# Editing a minibinder against UPF0225 protein NCTC10485_02928

The target is UPF0225 protein NCTC10485_02928 from Actinomycetes, or possibly one domain of it.

Target sequence: MRSTDPCPCGNDSVFGHCCLPLHVGEHQAAGAEELMRARYSAYATGNPDYVWASWHPRTRPAQLDIDQGPQWLGLRIVDTVAGRPGDDQGEVEFIARHDEGVLHERSRFSVRAGRWFYVDGDLLP

Starting binder sequence: QPELSKKEYYYMEKYKELKKKSPEKAKEIALEFLKEFNPEDYFEHEYDDDFDNFIFFADEVYRKR

Modelled complex:
């Protein structure tokens, strides 16, 4: 993925001005939706370090195997509950398309030590 | 439990001192901490921000090696 390519997360911007600054640590996510988009882009570009670092330590799996994951083809944010700058919790409902089907999930996010983390989520039909 | 030993505080304080001056020395502090301590032991309770941020850094150092 080049910094001048369209960002995988679906914002109308290039990767270098969208999710890449978060992946490289230049910026922290300001809220739950921005973190969700950055995590999606990390899956889509094969960046397990960001997926791991942004996962709440209490809930993350012992091992992360993103190489055996599907090819991600698009993201749509369906709804958000809280998760704005200044909040300490939030939810993001999204639909992510991949080469084997669709992931529909409501993900939960929380702040710890001033940083947003992905906690867990519910799969939806 | 929120109580930290003097040794745990020592590592956190050294990390705070070094993190902006020398990323490599900050990493060395984390590696020394990891010889005796496991970051997973600290995830259940929230400590103050300085210590939690050190633990997150140490955990990343362990995982990215």
């Amino acid at each position: 993925m080049r910094s001048t390519d369209p960002c995988p997360c679906g914002n109308d911007s290039v990767f270098g001005h969208c999710c890449l600054p978060l992946h490289v640590g230049e910026h922290q996510a300001a809220g739950a939706e921005e973190l969700m988009r950055a995590r999606y882009s990390a899956y889509a570009t094969g960046n397990p370090d960001y997926v791991w670092a942004s996962w709440h330590p209490r809930t993350r799996p012992a091992q992360l195997d993103i190489d055996q994951g599907p090819q991600w083809l698009g993201l749509r944010i369906v709804d958000t509950v809280a998760g704005r700058p200044g909040d300490d919790q939030g939810e993001v409902e999204f639909i992510a398309r991949h080469d084997e089907g669709v992931l529909h999930e409501r993900s939960r996010f929380s702040v710890r030590a001033g940083r947003w983390f992905y906690v867990d989520g519910d799969l939806l039909p | 439990q929120p109580e930290l030993s003097k040794k745990e505080y020592y590592y956190m304080e050294k990390y705070k001192e070094l993190k902006k001056k020398s990323p490599e020395k900050a990493k060395e502090i984390a590696l020394e901490f990891l010889k005796e301590f496991n970051p997973e032991d600290y995830f259940e309770h929230e400590y103050d921000d300085d210590f939690d941020n050190f633990i997150f850094f140490a955990d990343e150092v362990y995982r990215k090696r």

All structures and outcomes here are computed rather than measured, so read every change in binding as a prediction.

## 1. F43→W/N53→M

In the starting binder, our first parent sequence, F43 rests on target P57 and hydrogen-bonds through its backbone to target R112, while N53 grazes target A113 and R115. The F43→W/N53→M variant is predicted to be a worse binder than the parent sequence.

The candidate has no reliable placement on the target and is dropped. Both side chains grow, so crowding is possible, but their effects cannot be separated.

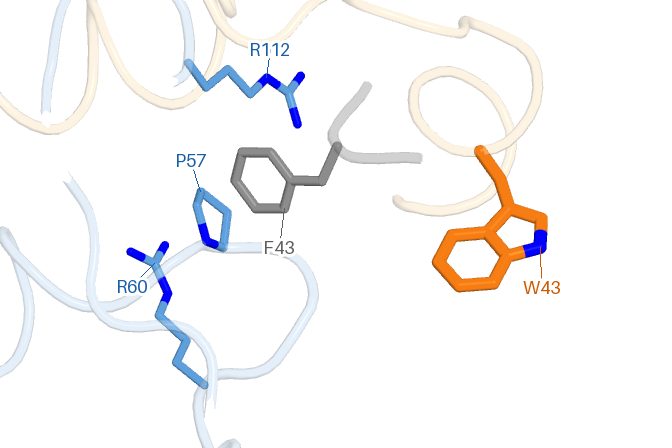
F43→W is overlaid on the parent's pose, with the old side chain gray, the new one orange, and target P57, R60 and R112 blue. The close-ups each come from a single predicted structure, whose polar contacts are dashed; the description keeps to bonds found in a majority of the models.

## 2. F56→N

F56, in the binder's fourth helix, lies against target P57, R112 and F117. With F56→N in place, the binder is expected to underperform the parent sequence.

No dependable bound arrangement emerges. A small, polar amide probably cannot cover the proline and aromatic rings as phenylalanine does, and F56 stays.

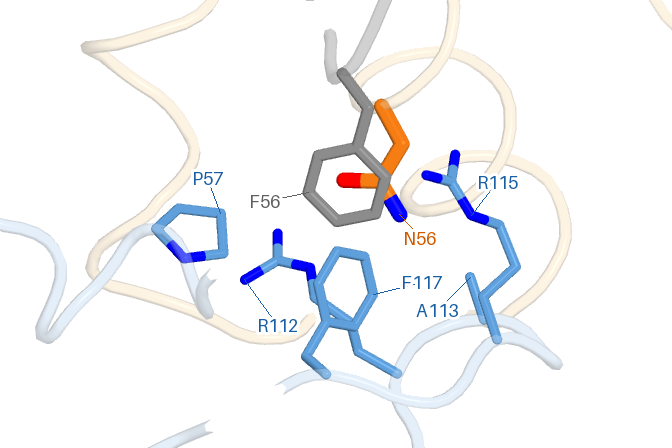
F56→N is shown with target P57, R112, A113, R115 and F117.

## 3. D52→R/K64→Q

On the same helix, D52 forms a salt bridge with target R112, and K64 touches target D49. In the D52→R/K64→Q variant, predicted binding is weaker than in the parent sequence.

Its position on the target is uncertain, and neither edit is kept. Placing a positive charge beside R112 is a plausible cause, although K64→Q may contribute.

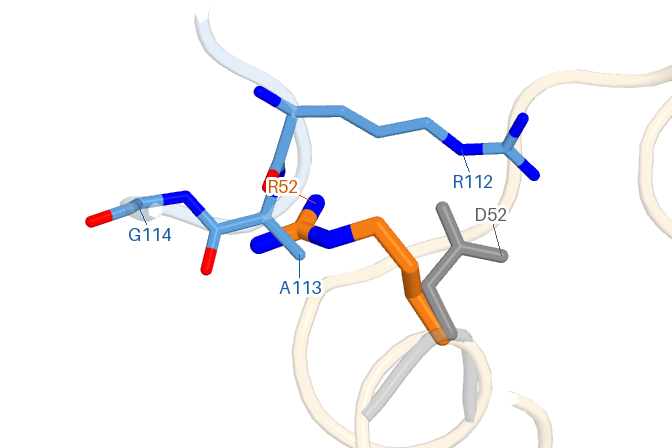
D52→R is overlaid on the parent's pose beside target R112, A113 and G114.

## 4. Y42→S

Y42, in the binder's third helix, hydrogen-bonds to target R112 through its backbone. The Y42→S variant looks like a worse binder than the parent sequence in the predictions.

The candidate cannot be placed with confidence and is discarded. Serine has the same backbone atoms, so the contact does not explain the loss; perhaps tyrosine helps hold this part of the binder in shape.

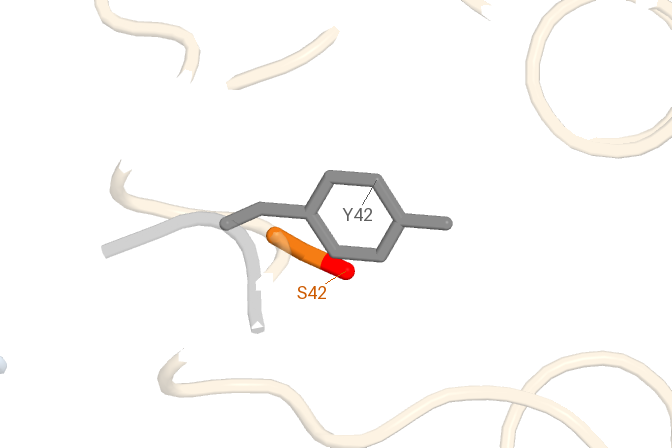
Y42→S is shown with no target residue close enough to draw.

## 5. F43→Q/D59→Q

Binder F43 meets target P57 and R112, while D59, in the fourth helix, pairs with the charge of target R60. With F43→Q/D59→Q in place, the binder roughly matches the parent sequence in predicted binding.

Q43 still rests on P57 and trades the bond to R112 for one to the P57 backbone. Q59 gives up the salt bridge and touches target W52. The edits could each be neutral or could offset one another, and neither is carried forward.

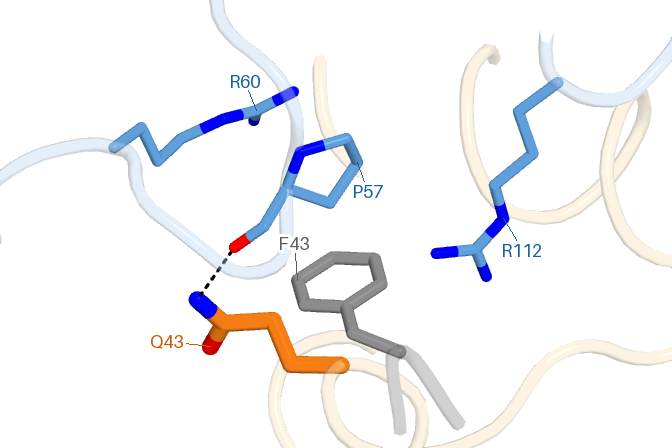
F43→Q is shown with target P57, R60 and R112.

## 6. F56→W

This edit enlarges the binder ring that sits among target P57, R112 and F117. In the F56→W variant, the modeled association with the target is weaker than in the parent sequence.

There is no trustworthy complex to inspect. Since asparagine also loses here, the site seems to need both nonpolar character and a suitable size. Phenylalanine is retained.

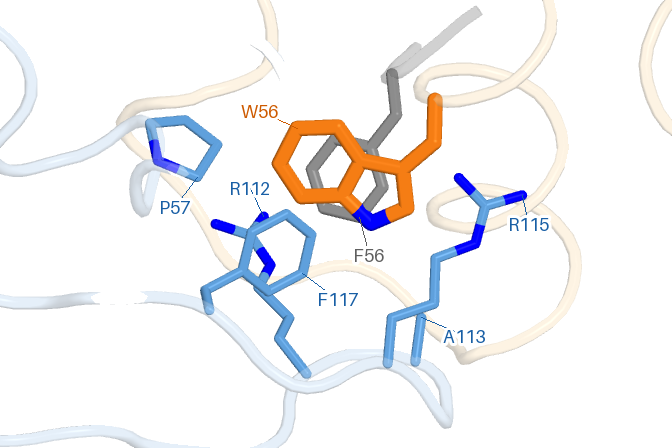
F56→W is shown among target P57, R112, A113, R115 and F117.

## 7. E44→M

E44, in the loop between the binder's third and fourth helices, only brushes target R58. The E44→M variant is predicted to bind about as well as the parent sequence.

Methionine settles against R58, while binder K64 loses contact with target D49. The gain and loss may balance, and the edit is not adopted.

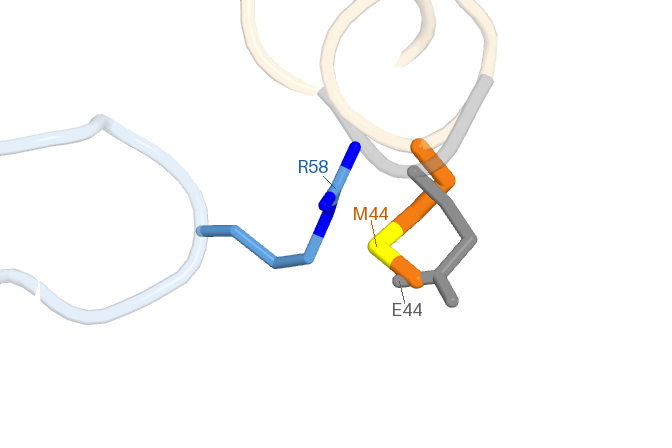
E44→M is shown beside target R58.

## 8. D59→A

This edit removes the carboxylate through which binder D59 forms a salt bridge with target R60. With D59→A in place, the binder is predicted to outperform the parent sequence by a wide margin.

A59 lies against target W52, as does binder E60, which gives up its salt bridge to target R115. Binder E44 now rests on target R58. Alanine is small and favors helices, so it may let the helix seat against the tryptophan, outweighing the lost charge pairs. This candidate becomes the parent sequence.

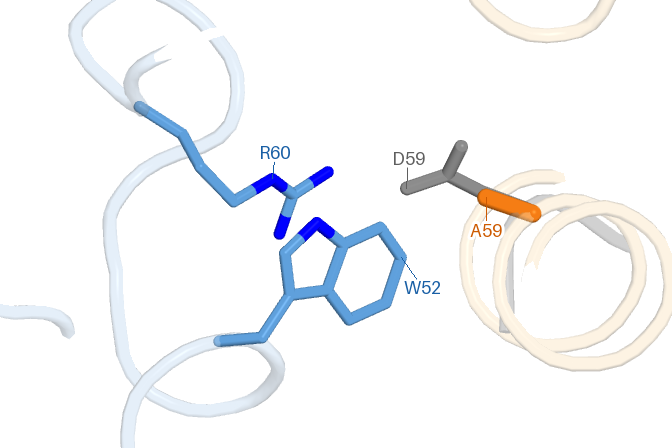
D59→A is shown with target W52 and R60.

## 9. N53→L

N53, in the binder's fourth helix, makes only glancing contact with target A113 and R115. In the N53→L variant, computed binding is far weaker than in the parent sequence.

The candidate finds no convincing position on the target, so contacts cannot explain the drop. The parent sequence is unchanged.

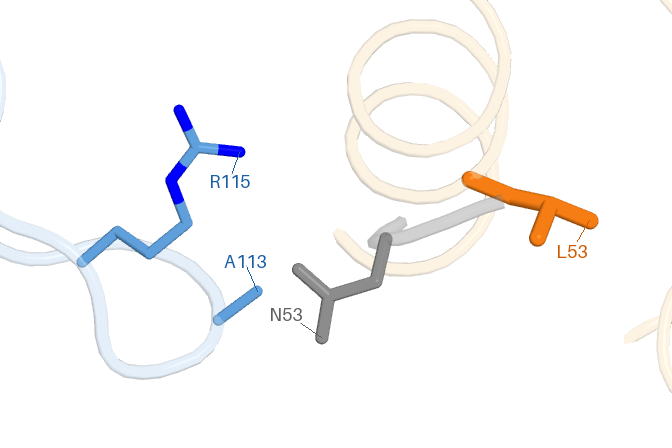
N53→L is overlaid on the parent's pose near target A113 and R115.

## 10. H45→E

H45, in the binder's loop, hydrogen-bonds to target R112 through its backbone. The H45→E variant is predicted to be a better binder than the parent sequence.

E45 keeps that bond, and binder F56 loses a contact it has with target A113 in the parent. Neither observation explains the gain, though an added negative charge may suit this arginine-rich surface from a distance. The edit joins D59→A in the parent sequence.

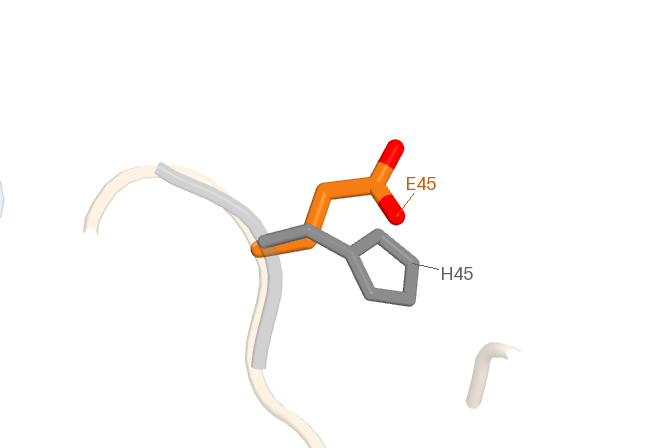
H45→E is shown with no target residue near enough to include.

## 11. N53→F

In the current parent, binder N53 hydrogen-bonds to the backbone of target A113. With N53→F in place, the binder is expected to fall far short of the parent sequence.

The ring presses on target A113 and R115, and binder F56 regains A113, but the hydrogen bond is gone. That loss or the bulk of a rigid ring may cost more than the added packing returns. The edit is rejected.

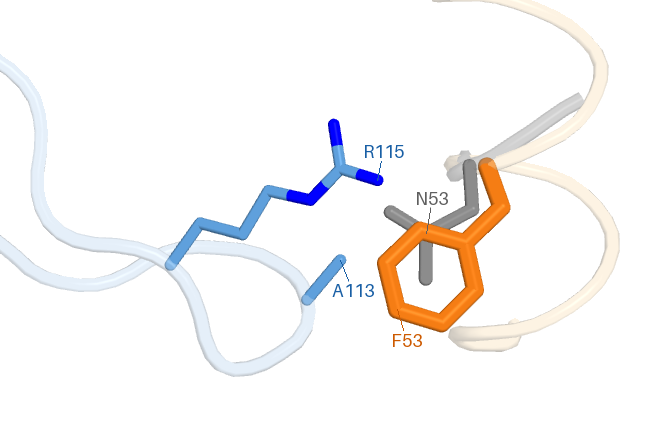
N53→F is shown with target A113 and R115.

## 12. N53→L/Y62→K

Binder N53 bonds to the backbone of target A113, while Y62, farther along the fourth helix, has no consistent target contact. In the N53→L/Y62→K variant, predicted binding is stronger than in the parent sequence.

L53 nestles against target A113 and R115, binder F56 regains A113, and K62 finds no steady partner. Leucine may fit where phenylalanine is too bulky, yet N53→L alone fares very poorly in candidate 9. The difference could come from K62, from the E45 now present, or from both, so neither edit earns sole credit. Both enter the parent sequence.

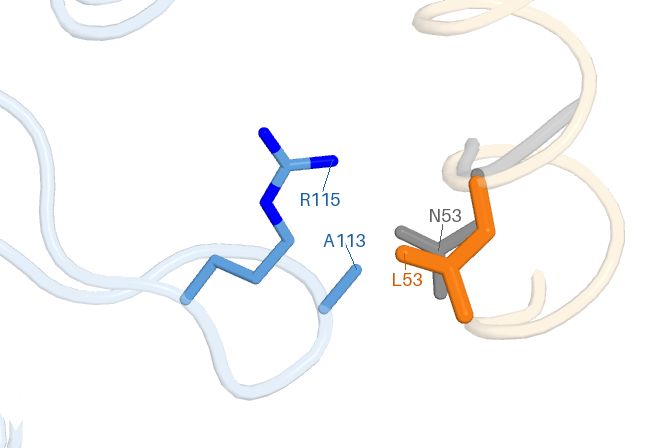
N53→L is shown beside target A113 and R115.

## 13. E46→D

E46, in the binder's loop, lies along target R112, and this edit shortens it while keeping its charge. The E46→D variant looks neither better nor worse than the parent sequence in predicted binding.

D46 still touches R112 and forms salt bridges with it and target R58. Such pairs may only repay the cost of taking charged groups out of water. E46 stays.

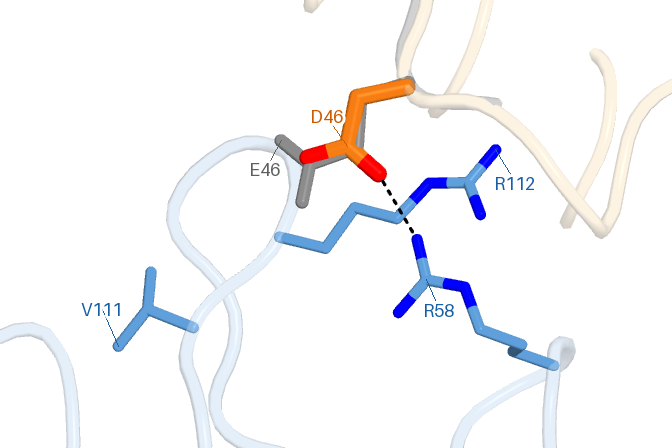
E46→D is shown with target R58, V111 and R112.

## 14. E46→D/D52→E

Both binder acids meet target R112, E46 by packing and D52 through a salt bridge. With E46→D/D52→E in place, the binder is predicted to underperform the parent sequence.

E52 keeps the bridge and lies along R112, while D46 pairs only with target R58. Binder E44 leaves R58, the backbone of binder F43 bonds to it, and binder E60 reaches target A53. Because E46→D alone is neutral, the longer acid at 52 is the likelier cause, by itself or in combination. Neither edit is kept.

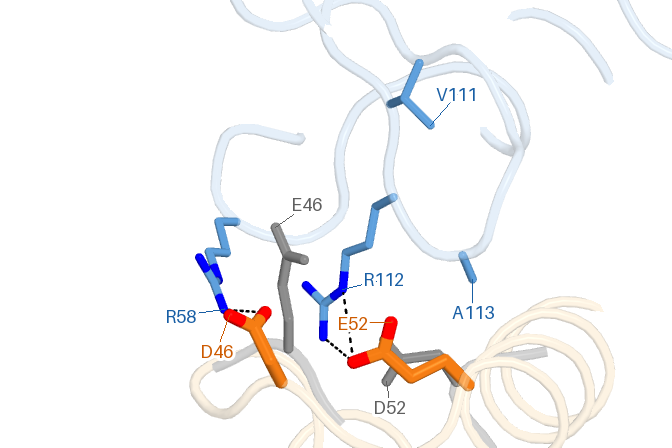
E46→D/D52→E is shown with target R58, V111, R112 and A113.

## 15. E45→K/F56→L

Binder E45 bonds through its backbone to target R112, and F56 covers target P57, R112, A113 and F117. In the E45→K/F56→L variant, the computed hold on the target is weaker than in the parent sequence.

K45 preserves the backbone bond, but L56 reaches only P57 and F117. Reduced packing, a positive charge near the target's arginines, or both could be responsible. The candidate is set aside.

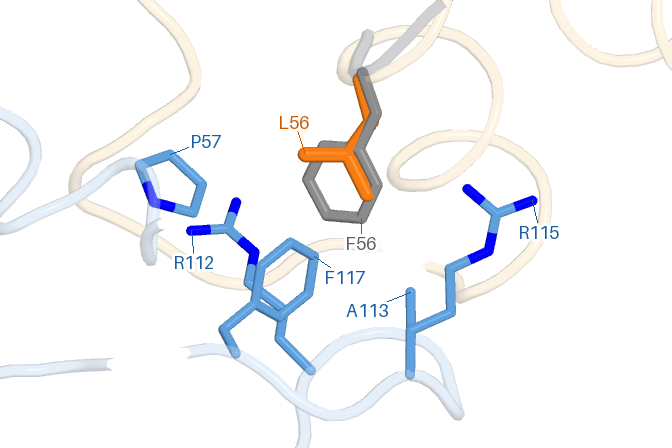
F56→L is shown with target P57, R112, A113, R115 and F117.

## 16. D52→V

This edit replaces binder D52, the salt-bridge partner of target R112, with a branched, nonpolar residue. The D52→V variant is predicted to be a far worse binder than the parent sequence.

V52 touches target A113 instead. Binder Y42 and E46 also let go of R112, and E44 leaves target R58. New links from binder F43 and E46 to R58, and from E60 to target A53, apparently cannot compensate. D52 seems to organize the contacts around R112, and it stays.

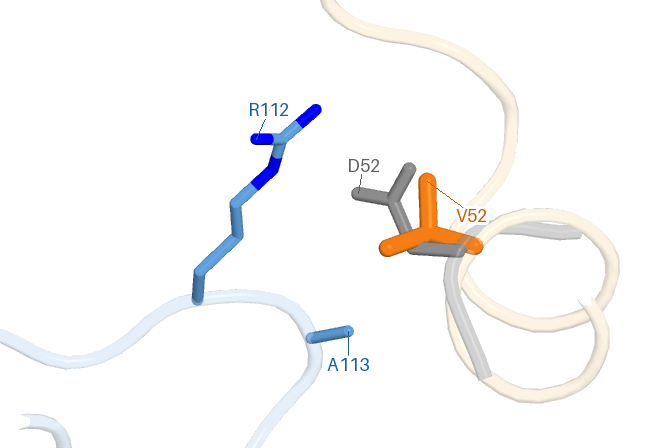
D52→V is shown beside target R112 and A113.

## 17. F43→W

Binder F43, in the third helix, sets its ring on target P57 and bonds through its backbone to target R112. With F43→W in place, the binder is expected to trail the parent sequence by a long way.

No reliable complex results, and the edit is dropped. The larger ring may not fit beside P57, which could also contribute to the outcome of candidate 1.

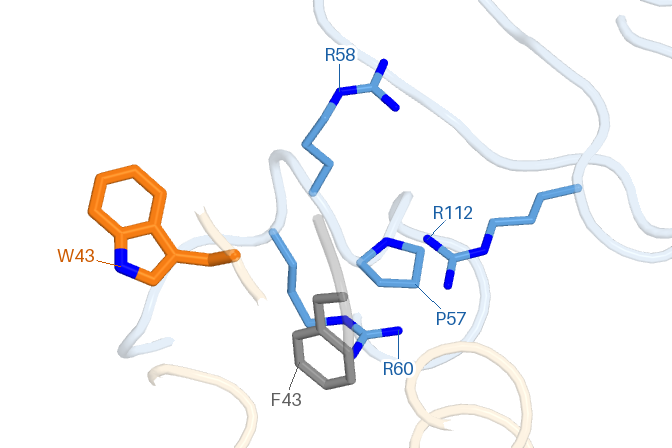
F43→W is overlaid on the parent's pose with target P57, R58, R60 and R112.

## 18. E45→Y/L53→N

Binder E45 makes a backbone bond to target R112, and L53 rests against target A113 and R115. In the E45→Y/L53→N variant, modeled binding is far weaker than in the parent sequence.

Y45 keeps its bond, N53 bonds to the A113 backbone, and binder E46 pairs with target R58. However, binder Y42, E44 and F56 lose their contacts with R112, R58 and A113, respectively. Losing either the negative charge or the leucine packing could matter, and the parent keeps both.

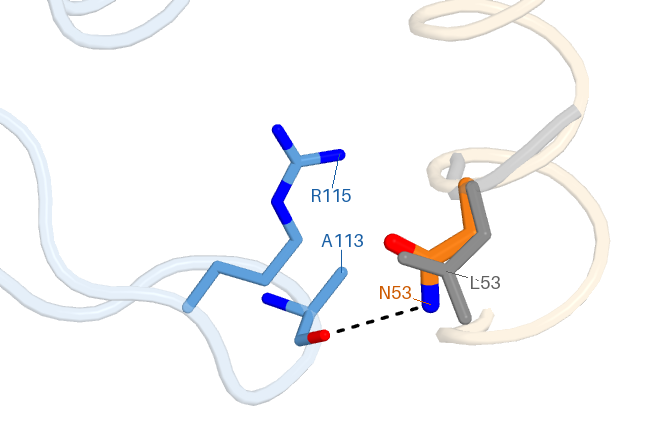
L53→N is shown with target A113 and R115.

## 19. F43→D

Here a short acid replaces binder F43, which contacts target P57 and, through its backbone, target R112. The F43→D variant looks like a far worse binder than the parent sequence in the predictions.

Its bound position is unresolved, and it is discarded. Aspartate is probably too short and too strongly hydrated to cover P57, which the neutral glutamine of candidate 5 still touches.

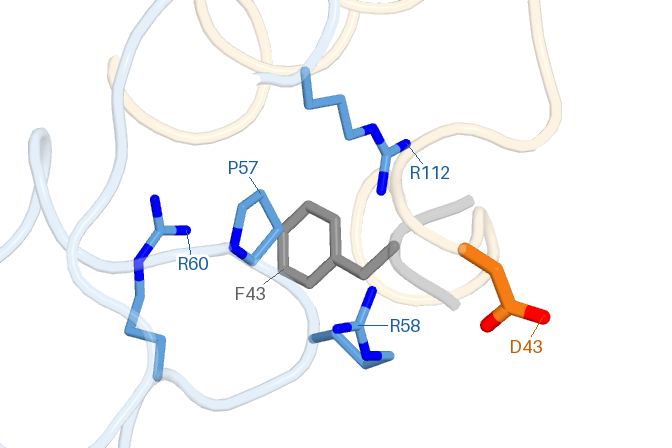
F43→D is overlaid on the parent's pose near target P57, R58, R60 and R112.

## What this target wants from a binder

The best design is candidate 12, carrying H45→E/N53→L/D59→A/Y62→K. It is predicted to bind far better than the starting design, with a confidently modeled interface.

Final binder sequence: QPELSKKEYYYMEKYKELKKKSPEKAKEIALEFLKEFNPEDYFEEEYDDDFDLFIFFAAEVKRKR

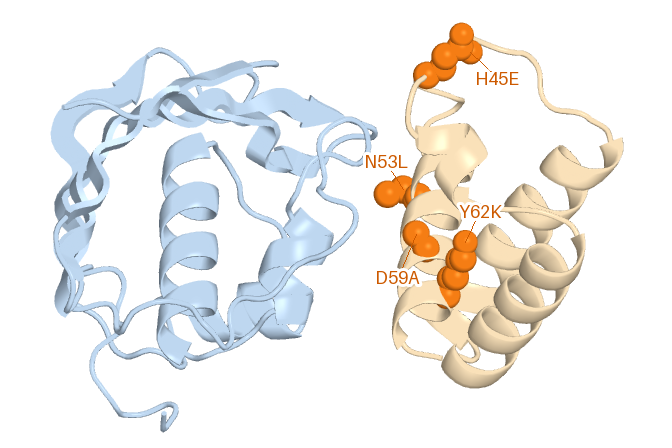
The final complex shows the target in pale blue and the binder in pale orange, with side chains that differ from the start as orange spheres.

The predictions favor a binder that surrounds target R112, using backbone hydrogen bonds from positions 42, 43 and 45, packing from 46, and a salt bridge from aspartate at 52. They prefer tyrosine to serine at 42 and glutamate to histidine at 45, while either acid serves at 46.

They also favor nonpolar side chains of matched size. Phenylalanines at binder 43 and 56 cover target P57, with F56 extending to R112, A113 and F117. Alanine at binder 59 gives the largest predicted gain and joins binder E60 and R63 against target W52, while R63 also pairs with target D49. Leucine at binder 53 meets target A113 and R115, but is supported only alongside binder E45 and K62.

The predictions argue against tryptophan or aspartate at binder 43, tryptophan or asparagine at 56, phenylalanine at 53, and removing or probably even lengthening the acid at 52. Extra salt bridges alone bring no assured predicted gain, even on this arginine-rich surface.